# Mutating a minibinder against a plant SCP domain-containing protein

Target, an SCP domain-containing protein from Mesangiospermae (possibly just one domain): MKMLKPCIALTALLLLTWQCSSQTPSPTPASQEYLAAHNQARSEVGVGPLKWSDALAKSARLQSYKQNCSFADLSKSRYGANQLWAGGLAVTPKAAVEAWVAEKKFYNYADNSCPPEHRCGVYTQVVWRKSTDLGCAQAACPKEQSTLTICFYNPPGNIVGEKPY

Starting binder, 88 residues: EEEEEEEEFEERLRTNPDVIIFMMSFLGRRDGDDPTPSNSLVFAEVDEDGEISDWLFFETAIHSTKDANKVKKKLLKLLRRLRRRRRQ

In silico complex, binder last:
């Protein structure tokens, strides 16, 4: 539950009726931001929402910390996976997912194609209708001033010959 | 081949992007086939609210995670040069 009410200082003596805004609102947890951004993109194409998986998030955290901001070879993973390396500035969970969703502008749903000069695979995994569970993590690499974000999806998407939705 | 790609990246870094994004998934998950990387390199700006804008996508002909990490390493060298110049 989040505090959305403005502070009304004149009635602060009535502790049972108002809260003074001496508290800074807590930021949305990273898991909620990853999930909300995925589910926004999924709703735009009529696909049901993902649910957060603590097990997948733990796997993402362990994998991202091991990598020291190098990409992992996840081709043999039993989960679907999207990775994002960012250099220069750190990216928020929302920004990372929006970067993946930005490939939507290249994706042609009618024939399930992507122009040869572009790629669409991070987008199609975000909106993969048969995926139900999501878990993400980001590791920072301060000496590089870079980050690596990993999201895992179960069941995995990007199956040969299947449309994402 | 590799020298031409590095020159292209260096020229694009002269536009001084706020963030370089390199992203990856895998395609072709089925029995008997090796998945192939699906990867994109993006130069972008970040606005006053922290939102990413002005997306510029680059074609990448990267066929393995190992090659992607080589490209990332080259990008890091270029970013270090740009960061030093910005601090001056």
């Amino acid at each position: 539950m989040k505090m959305l009410k403005p502070c009304i200082a004149l009635t602060a003596l009535l502790l049972l009726t108002w809260q003074c805004s001496s508290q800074t609102p807590s930021p949305t947890p990273a898991s909620q931001e990853y999930l909300a951004a995925h589910n926004q993109a999924r709703s735009e194409v009529g696909v049901g929402p993902l649910k957060w998986s603590d097990a997948l998030a733990k796997s993402a955290r362990l994998q991202s910390y091991k990598q020291n901001c190098s990409f992992a070879d996840l081709s043999k993973s039993r989960y679907g996976a999207n990775q994002l390396w960012a250099g220069g500035l750190a990216v928020t969970p929302k920004a990372a997912v929006e970067a993946w969703v930005a490939e939507k502008k290249f994706y042609n749903y009618a024939d399930n194609s992507c122009p040869p000069e572009h790629r669409c695979g991070v987008y199609t995994q975000v909106v993969w209708r048969k995926s139900t569970d999501l878990g993400c993590a980001q590791a920072a690499c301060p000496k590089e001033q870079s980050t690596l974000t990993i999201c895992f999806y179960n069941p995995p998407g990007n199956i040969v010959g299947e449309k994402p939705y | 081949e590799e020298e031409e790609e590095e020159e292209e990246f260096e020229e694009r870094l002269r536009t001084n992007p706020d963030v370089i994004i390199f992203m990856m998934s895998f395609l072709g998950r089925r029995d008997g086939d090796d998945p192939t990387p699906s990867n994109s390199l993006v130069f972008a700006e970040v606005d006053e609210d922290g939102e990413i804008s002005d997306w510029l996508f680059f074609e990448t002909a990267i066929h393995s995670t190992k090659d992607a990490n080589k490209v990332k390493k080259k990008l890091l060298k270029l970013l270090r040069r740009l960061r030093r110049r910005r601090r001056q």

The site centred on the target strand from Ala81 to Gly87, which paired with the binder's first strand. Around it lay the target's Phe71 loop, a helix bearing Ala99 and Glu103, and loops containing Arg119 and Asn158.

All structures and binding changes were computed, not measured, with outcomes reflecting a model's assessment of each predicted interface. Each variant was compared with the baseline, the best design up to that point. Mutations belong to the binder, and the residues they contact belong to the target.

## 1. Met24Glu, Glu59Ser

Met24 rested on target Phe71 and paired with the Gln83 backbone, while Glu59 lay against Glu117. The modelled interface improved, making this the baseline.

Glu24 kept methionine's contacts and added a hydrogen bond to Gln83. Ser59 bonded to the Glu117 backbone and touched His118. Either the added polar bonding or the removal of a negative charge beside Glu117 may have helped.

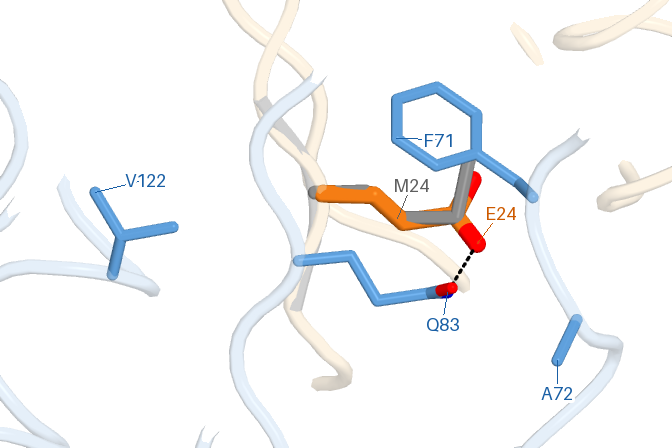
Met24Glu near target Phe71 and Gln83, with the old side chain gray, the new one orange and target residues blue. Dashes in these pictures mark polar contacts in a single prediction; a bond that most other predictions lack is treated as absent in the text.

## 2. Val19Tyr, Trp55Leu, Ala68Asp, Leu75Ile

Val19 touched target Ala86, Trp55 covered Glu98 and Ala102, Ala68 met Phe71, and Leu75 met Trp85. Predicted binding was much weaker, and the baseline stayed.

Tyr19 moved to Leu89, Ala90 and Val91, and Ile75 retained Trp85, but Leu55 and Asp68 only grazed the target. Losing tryptophan's broad surface and placing a charge beside an aromatic ring were both plausible costs.

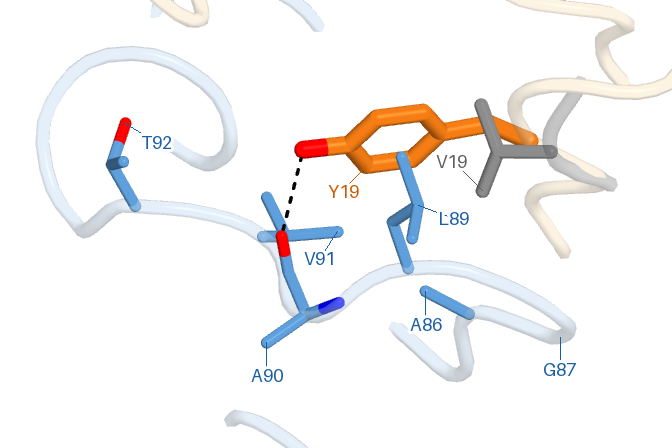
Val19Tyr with target Ala86, Leu89, Ala90 and Val91.

## 3. Ile21Lys, Asp34Gln

Ile21 sat against target Leu84, and Asp34 formed a salt bridge with Lys76. The variant ranked far worse and was dropped.

The binder adopted a different pose in which neither new residue held a contact. Lysine probably suited the hydrophobic Leu84 surface poorly, although the lost salt bridge could also have mattered.

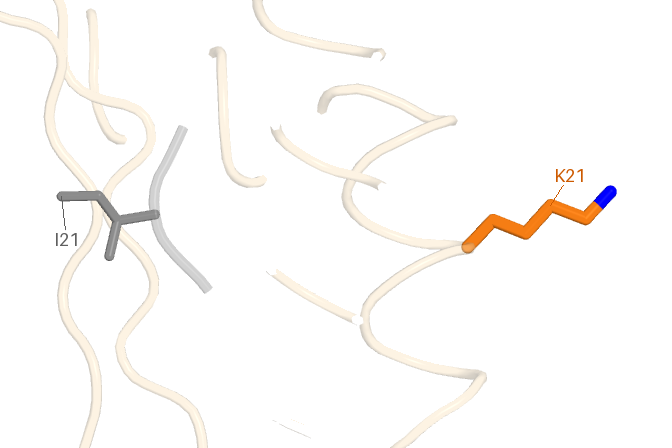
Ile21Lys, with the old binder laid onto the new pose and no target residue near enough to draw.

## 4. Met23Leu, Ser25Tyr

Met23 reached among target Leu84, Ala99, Trp100, Glu103 and Val122. Ser25 hydrogen-bonded to Asn82, Asn158 and the Ala81 backbone. The modelled interface deteriorated sharply, so neither mutation was kept.

The binder strand slipped by one residue: Leu23 now paired with Trp85, and Tyr25 with Gln83. Because side chains alternate sides along a strand, both ended up facing Phe71. Branched leucine or bulky tyrosine may have been unable to fit the original pockets.

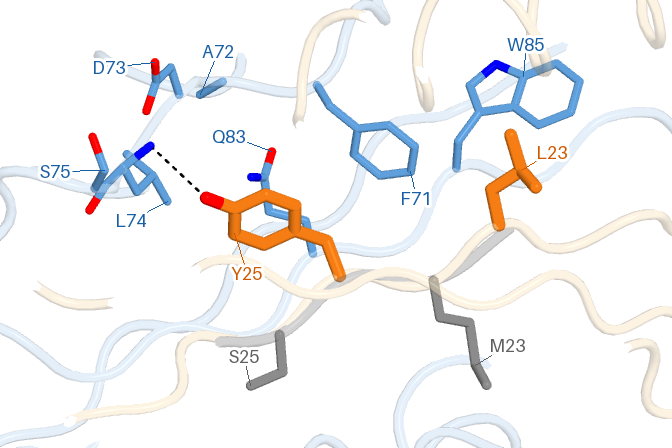
Ser25Tyr and Met23Leu with target Phe71, Leu74, Gln83 and Trp85.

## 5. Asp18Asn, Thr60Gly

Asp18 skimmed the target from Gly87 to Leu89, and the Thr60 backbone bonded to Arg119. The pair was predicted to diminish binding greatly and was discarded.

Asn18 gained a bond to the Leu89 backbone, but Gly60 lost Arg119, and binder Phe26 lost its bond to Asn158. Glycine's flexibility may have loosened the loop.

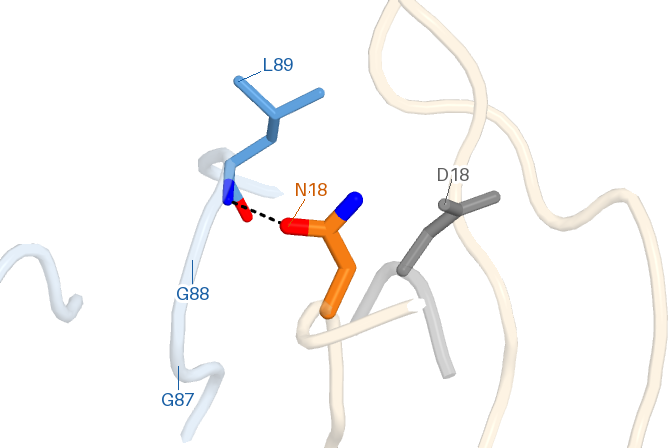
Asp18Asn beside target Gly87, Gly88 and Leu89.

## 6. Gly28Leu, Asn39Leu, Ser59Glu, Lys72Met

Gly28 paired with the target's Asn158 backbone, Asn39 brushed Phe71 and Arg119, and Ser59 met Glu117 and His118. Lys72 touched Trp85, bonded to the Cys69 backbone and formed a salt bridge with Glu144. Together the mutations were predicted to boost binding, and they formed the new baseline.

Leu28 lay on Pro156 and extended its backbone pairing to Val160, while Met72 contacted Phe71 and Trp85. Leu39 remained peripheral, Glu59 had no stable partner, and binder Phe58 settled onto Ala102, Lys105 and Phe106. Added hydrophobic packing plausibly outweighed the lost polar bonds, though no mutation was isolated.

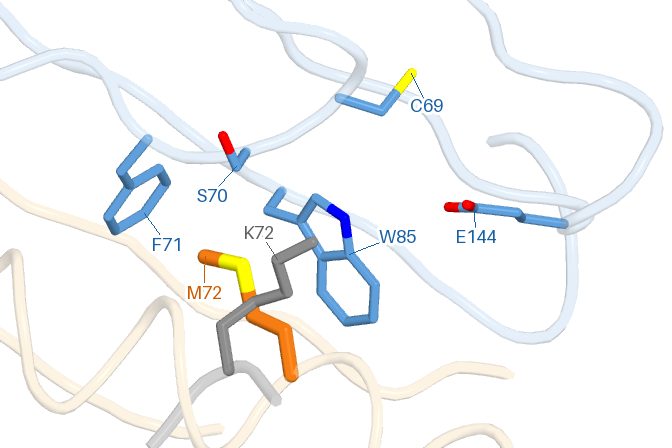
Lys72Met with target Cys69, Phe71, Trp85 and Glu144.

## 7. Met23Phe, Leu27Asn

Met23 occupied the pocket between target Leu84 and Val122, and Leu27 leaned on Asn158. This variant ranked far below the baseline and was set aside.

Phe23 lost the pocket contacts and paired with the Trp85 backbone. Asn27 scarcely reached the target, and binder Leu28 lost its backbone bonds. A rigid ring may not fit where flexible methionine did.

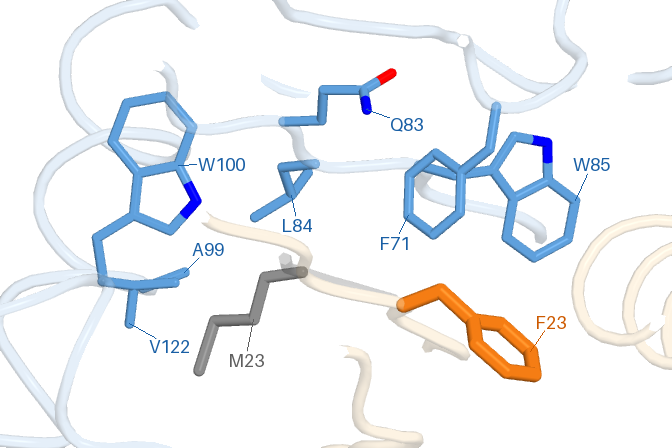
Met23Phe with target Leu84, Trp85, Trp100 and Val122.

## 8. Ile20Val, Glu24Asn, Leu27Asp, Leu28Ser

Ile20 contacted target Trp85 and Gly87, Glu24 met Phe71 and Gln83, Leu27 touched Asn158, and Leu28 covered Pro156. Predicted binding weakened substantially, leaving the baseline in place.

Val20 and Asn24 preserved their contacts. Asp27 moved to Val160, and Ser28 bonded to Gly157 but gave up Pro156 and the Val160 pairing. Replacing the leucines with small polar residues seemed the likelier cost.

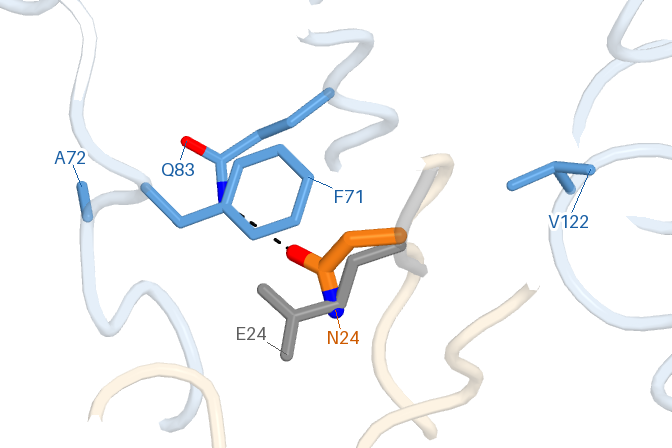
Glu24Asn near target Phe71 and Gln83.

## 9. Leu28Phe, Leu39Phe, Thr65Ala, Arg80Gln

Leu28 held the target's Pro156 loop, Leu39 grazed Phe71 and Arg119, Thr65 touched Phe71, and Arg80 bonded to the Lys143 and Glu144 backbones. The modelled interface deteriorated markedly, and the set was rejected.

The pose shifted, with Phe39 on Phe71, Ala65 on Asp73, and Phe28 and Gln80 nearly detached. Lost anchoring at these edges may have let the strand slide.

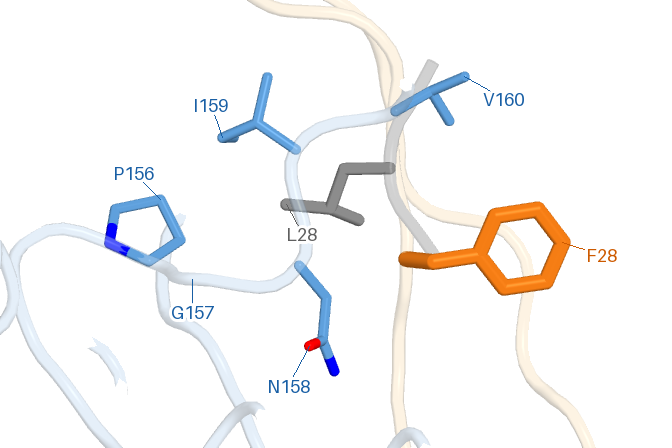
Leu28Phe beside target Pro156, Asn158 and Val160.

## 10. Ile21Phe, Leu27Ile, Pro35Asn, Leu39Gln

Ile21 touched target Leu84, Leu27 touched Asn158, Pro35 rested on Ser75, and Leu39 made only glancing contact. The combination ranked much worse and went no further.

Phe21 added Ala86, Val91 and Ala99, Ile27 kept Asn158, Asn35 bonded to Ser75, and Gln39 stayed marginal. These contacts did not explain the decline, although binder Phe58 did leave the target helix.

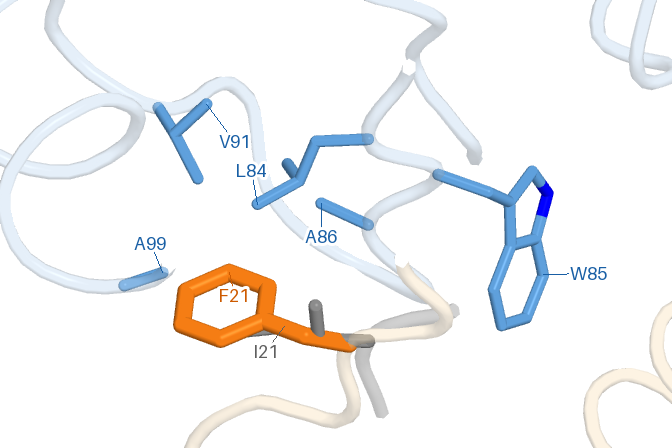
Ile21Phe among target Leu84, Ala86, Val91 and Ala99.

## 11. Phe22His, Ser25Leu, Ser38Phe, Phe58Leu

Phe22 contacted target Phe71 and Trp85, Ser25 bonded to Ala81, Asn82 and Asn158, Ser38 bonded to Gly121, and Phe58 covered Ala102, Lys105 and Phe106. Predicted binding fell steeply, and nothing was retained.

The strand slipped, putting His22 on Leu84 and Leu25 on Phe71. Phe38 met Arg119, while Leu58 left the helix. As with tyrosine, a larger residue at 25 probably could not replace serine in its polar niche.

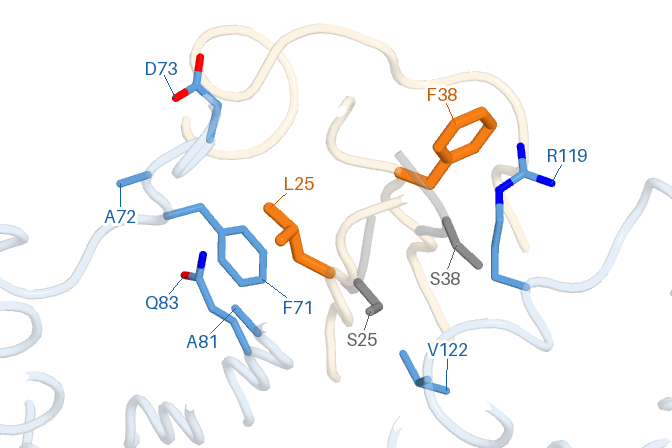
Ser25Leu and Ser38Phe with target Phe71, Gln83 and Arg119.

## 12. Phe22Trp, Leu27Arg, Val46Arg, Asn69Gly

Phe22 lay against target Phe71 and Trp85, Leu27 against Asn158, and Val46 against Leu89. Asn69 bonded to the Phe71 backbone. The variant ranked far worse, so the baseline held.

In a shifted pose, Trp22 faced Leu84 and Ala99, while Arg46 and Gly69 largely lost contact. Arg27 bonded to the Leu74, Ser75 and Ser77 backbones, apparently without compensating for the displaced strand.

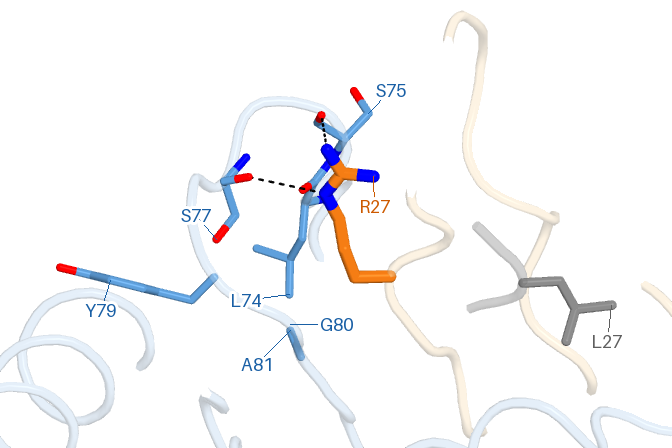
Leu27Arg near target Leu74, Ser75 and Ser77, with the old binder laid onto the new pose.

## 13. Val19Phe, Phe22Ser, Pro35Val, Arg80Leu

Val19 touched target Ala86, Phe22 met Phe71 and Trp85, Pro35 met Ser75, and Arg80 bonded to Lys143 and Glu144. The mutations were predicted to diminish binding severely and were abandoned.

Phe19 moved to Gly88 and Leu80 to Gln145, while Ser22 and Val35 kept their partners. Serine offers aromatic neighbours little surface, and leucine cannot supply arginine's side-chain hydrogen bonds, so either could have contributed.

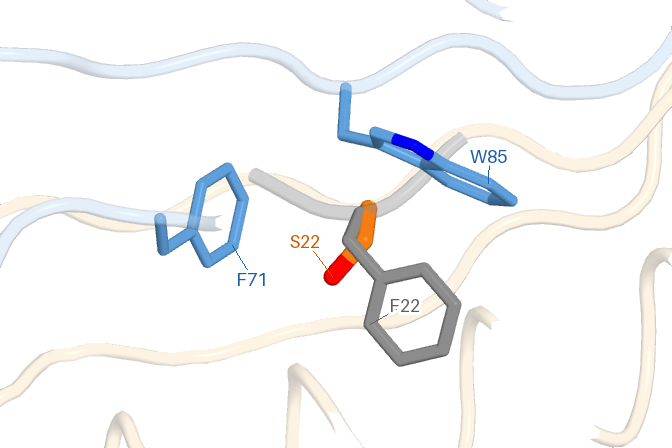
Phe22Ser with target Phe71 and Trp85.

## 14. Ile20Ala, Ile21Ser, Thr60Trp, Asn69Trp

Ile20 and Ile21 contacted target Trp85 and Leu84, Thr60 lay along Glu117 to Arg119, and Asn69 met Ser70 and Phe71. Predicted binding was far weaker, and the baseline was unchanged.

The binder could not be placed reliably, so its contacts were unknown. Trimming the strand's hydrophobic side chains while adding bulk elsewhere may have undermined the fit.

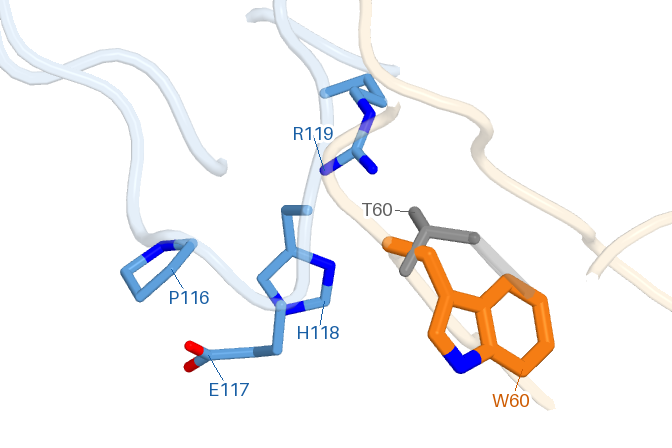
Thr60Trp near target Glu117, His118 and Arg119, with the variant laid onto the earlier pose.

## 15. Pro35Ile, Phe58Gly

Pro35 rested on target Ser75, and Phe58 on Ala102, Lys105 and Phe106. The modelled interface deteriorated greatly, and both mutations were dropped.

Neither replacement kept a stable contact, and binder Ser38 lost its bond to Gly121. Glycine removed the ring covering the helix and may have destabilised its own strand, though Ile35 could share the blame.

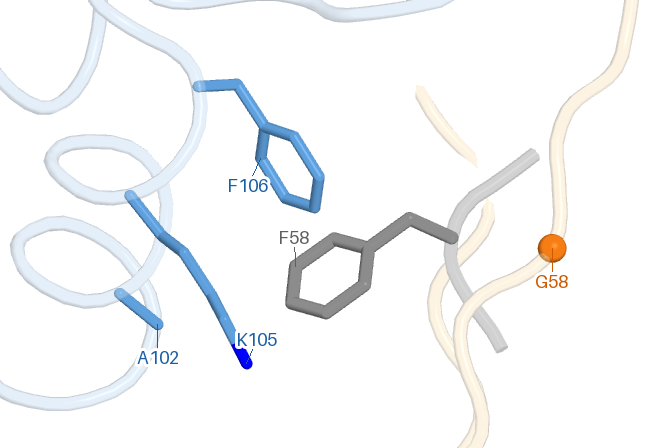
Phe58Gly opposite target Ala102, Lys105 and Phe106.

## 16. Phe26Val, Leu28Arg, Thr60Gly, Met72Lys

Phe26 touched target Leu74 and Ser75 and bonded to Asn158. Leu28 covered Pro156, Thr60 met Glu117 to Arg119, and Met72 contacted Phe71 and Trp85. The variant ranked much worse and was not adopted.

Arg28 kept leucine's contacts and added bonds to Ser77 and Tyr79. However, Val26 retained only Leu74, Gly60 detached, and Lys72 traded Phe71 for Cys69. Reduced packing across these sites was a plausible cause.

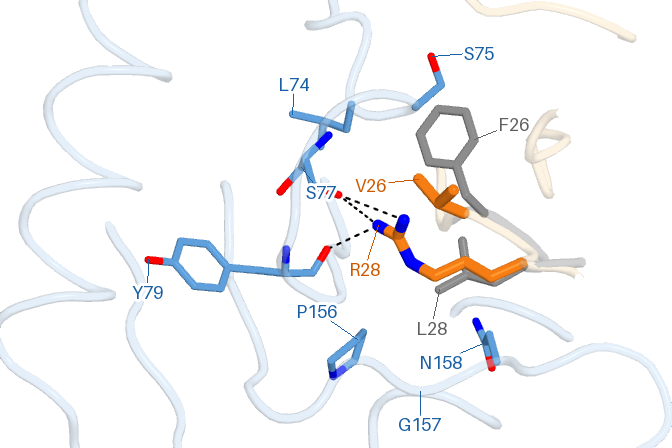
Leu28Arg and Phe26Val with target Leu74, Ser77, Tyr79 and Pro156.

## 17. Met23Phe, Pro35Ile

Met23 filled the pocket beside target Trp100, and Pro35 touched Ser75. Predicted binding was much weaker, and the baseline stood.

Ile35 contacted Ser75 and Lys76, but the strand slipped and Phe23 faced Phe71 and Trp85. Phenylalanine had also left the pocket in variant 7, suggesting a poor fit there.

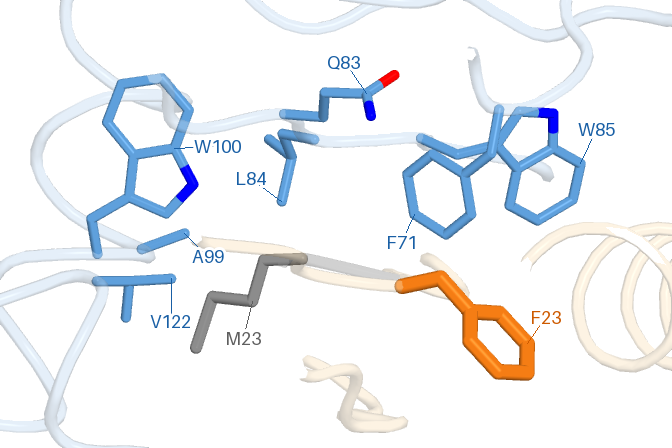
Met23Phe with target Phe71, Leu84, Trp85 and Trp100.

## 18. Phe22Tyr, Met23Tyr, Leu76Trp, Arg80Lys

Phe22 faced target Phe71 and Trp85, Met23 faced Leu84 and the helix, Leu76 touched Trp85 and Gly87, and Arg80 bonded to Lys143 and Glu144. The modelled interface deteriorated sharply, and the variant was discarded.

Trp76 spread to Gly88 and Gln145, and Lys80 formed a salt bridge with Glu144. The strand nevertheless shifted, turning Tyr22 toward Leu84 and Tyr23 toward Phe71, again suggesting that the pocket disfavoured rings.

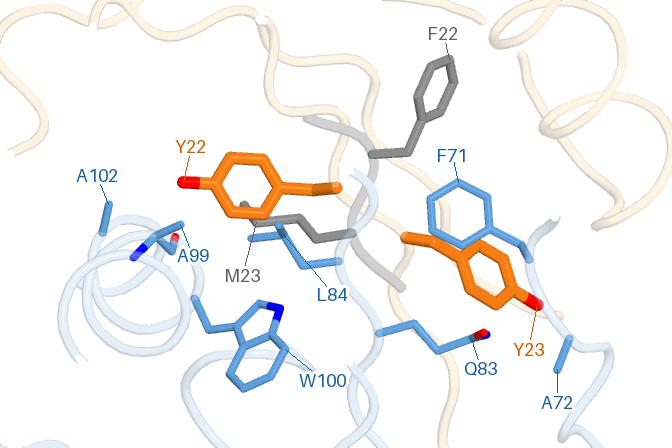
Met23Tyr and Phe22Tyr with target Phe71, Leu84 and Ala99.

## What the target favoured

Variant 6 was the best overall, ranking far better than the start with a confidently predicted interface. It carried Met24Glu, Gly28Leu, Asn39Leu and Lys72Met, with position 59 back to glutamate.

Final sequence: EEEEEEEEFEERLRTNPDVIIFMESFLLRRDGDDPTPSLSLVFAEVDEDGEISDWLFFETAIHSTKDANKVMKKLLKLLRRLRRRRRQ

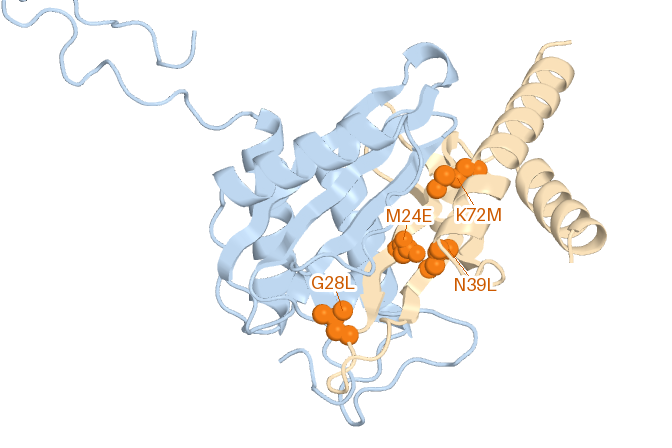
The final complex, with the target pale blue, the binder pale orange and side chains differing from the start as orange spheres.

The predictions favoured a binder strand held in register, with Ile20, Phe22 and Glu24 pairing with target Gly87, Trp85 and Gln83. On one face, they favoured hydrophobic Ile21 against target Leu84, flexible Met23 in the pocket, and small, polar Ser25 beside Asn82 and Asn158. On the other, binder Phe22 and Met72 covered target Phe71 and Trp85, while Glu24 added a hydrogen bond.

Around this core, the preferred design placed Leu28 on target Pro156 and aromatic Trp55 and Phe58 on the helix, with Thr60 and Arg80 bonding to the target backbone.

Since mutations always came in groups, individual preferences remained inferences. The predictions argued against rings or leucine at binder position 23, bulk at 25, charge at 21, and glycine at 58 or 60. Extra peripheral contacts never rescued predicted binding once the central strand had slipped.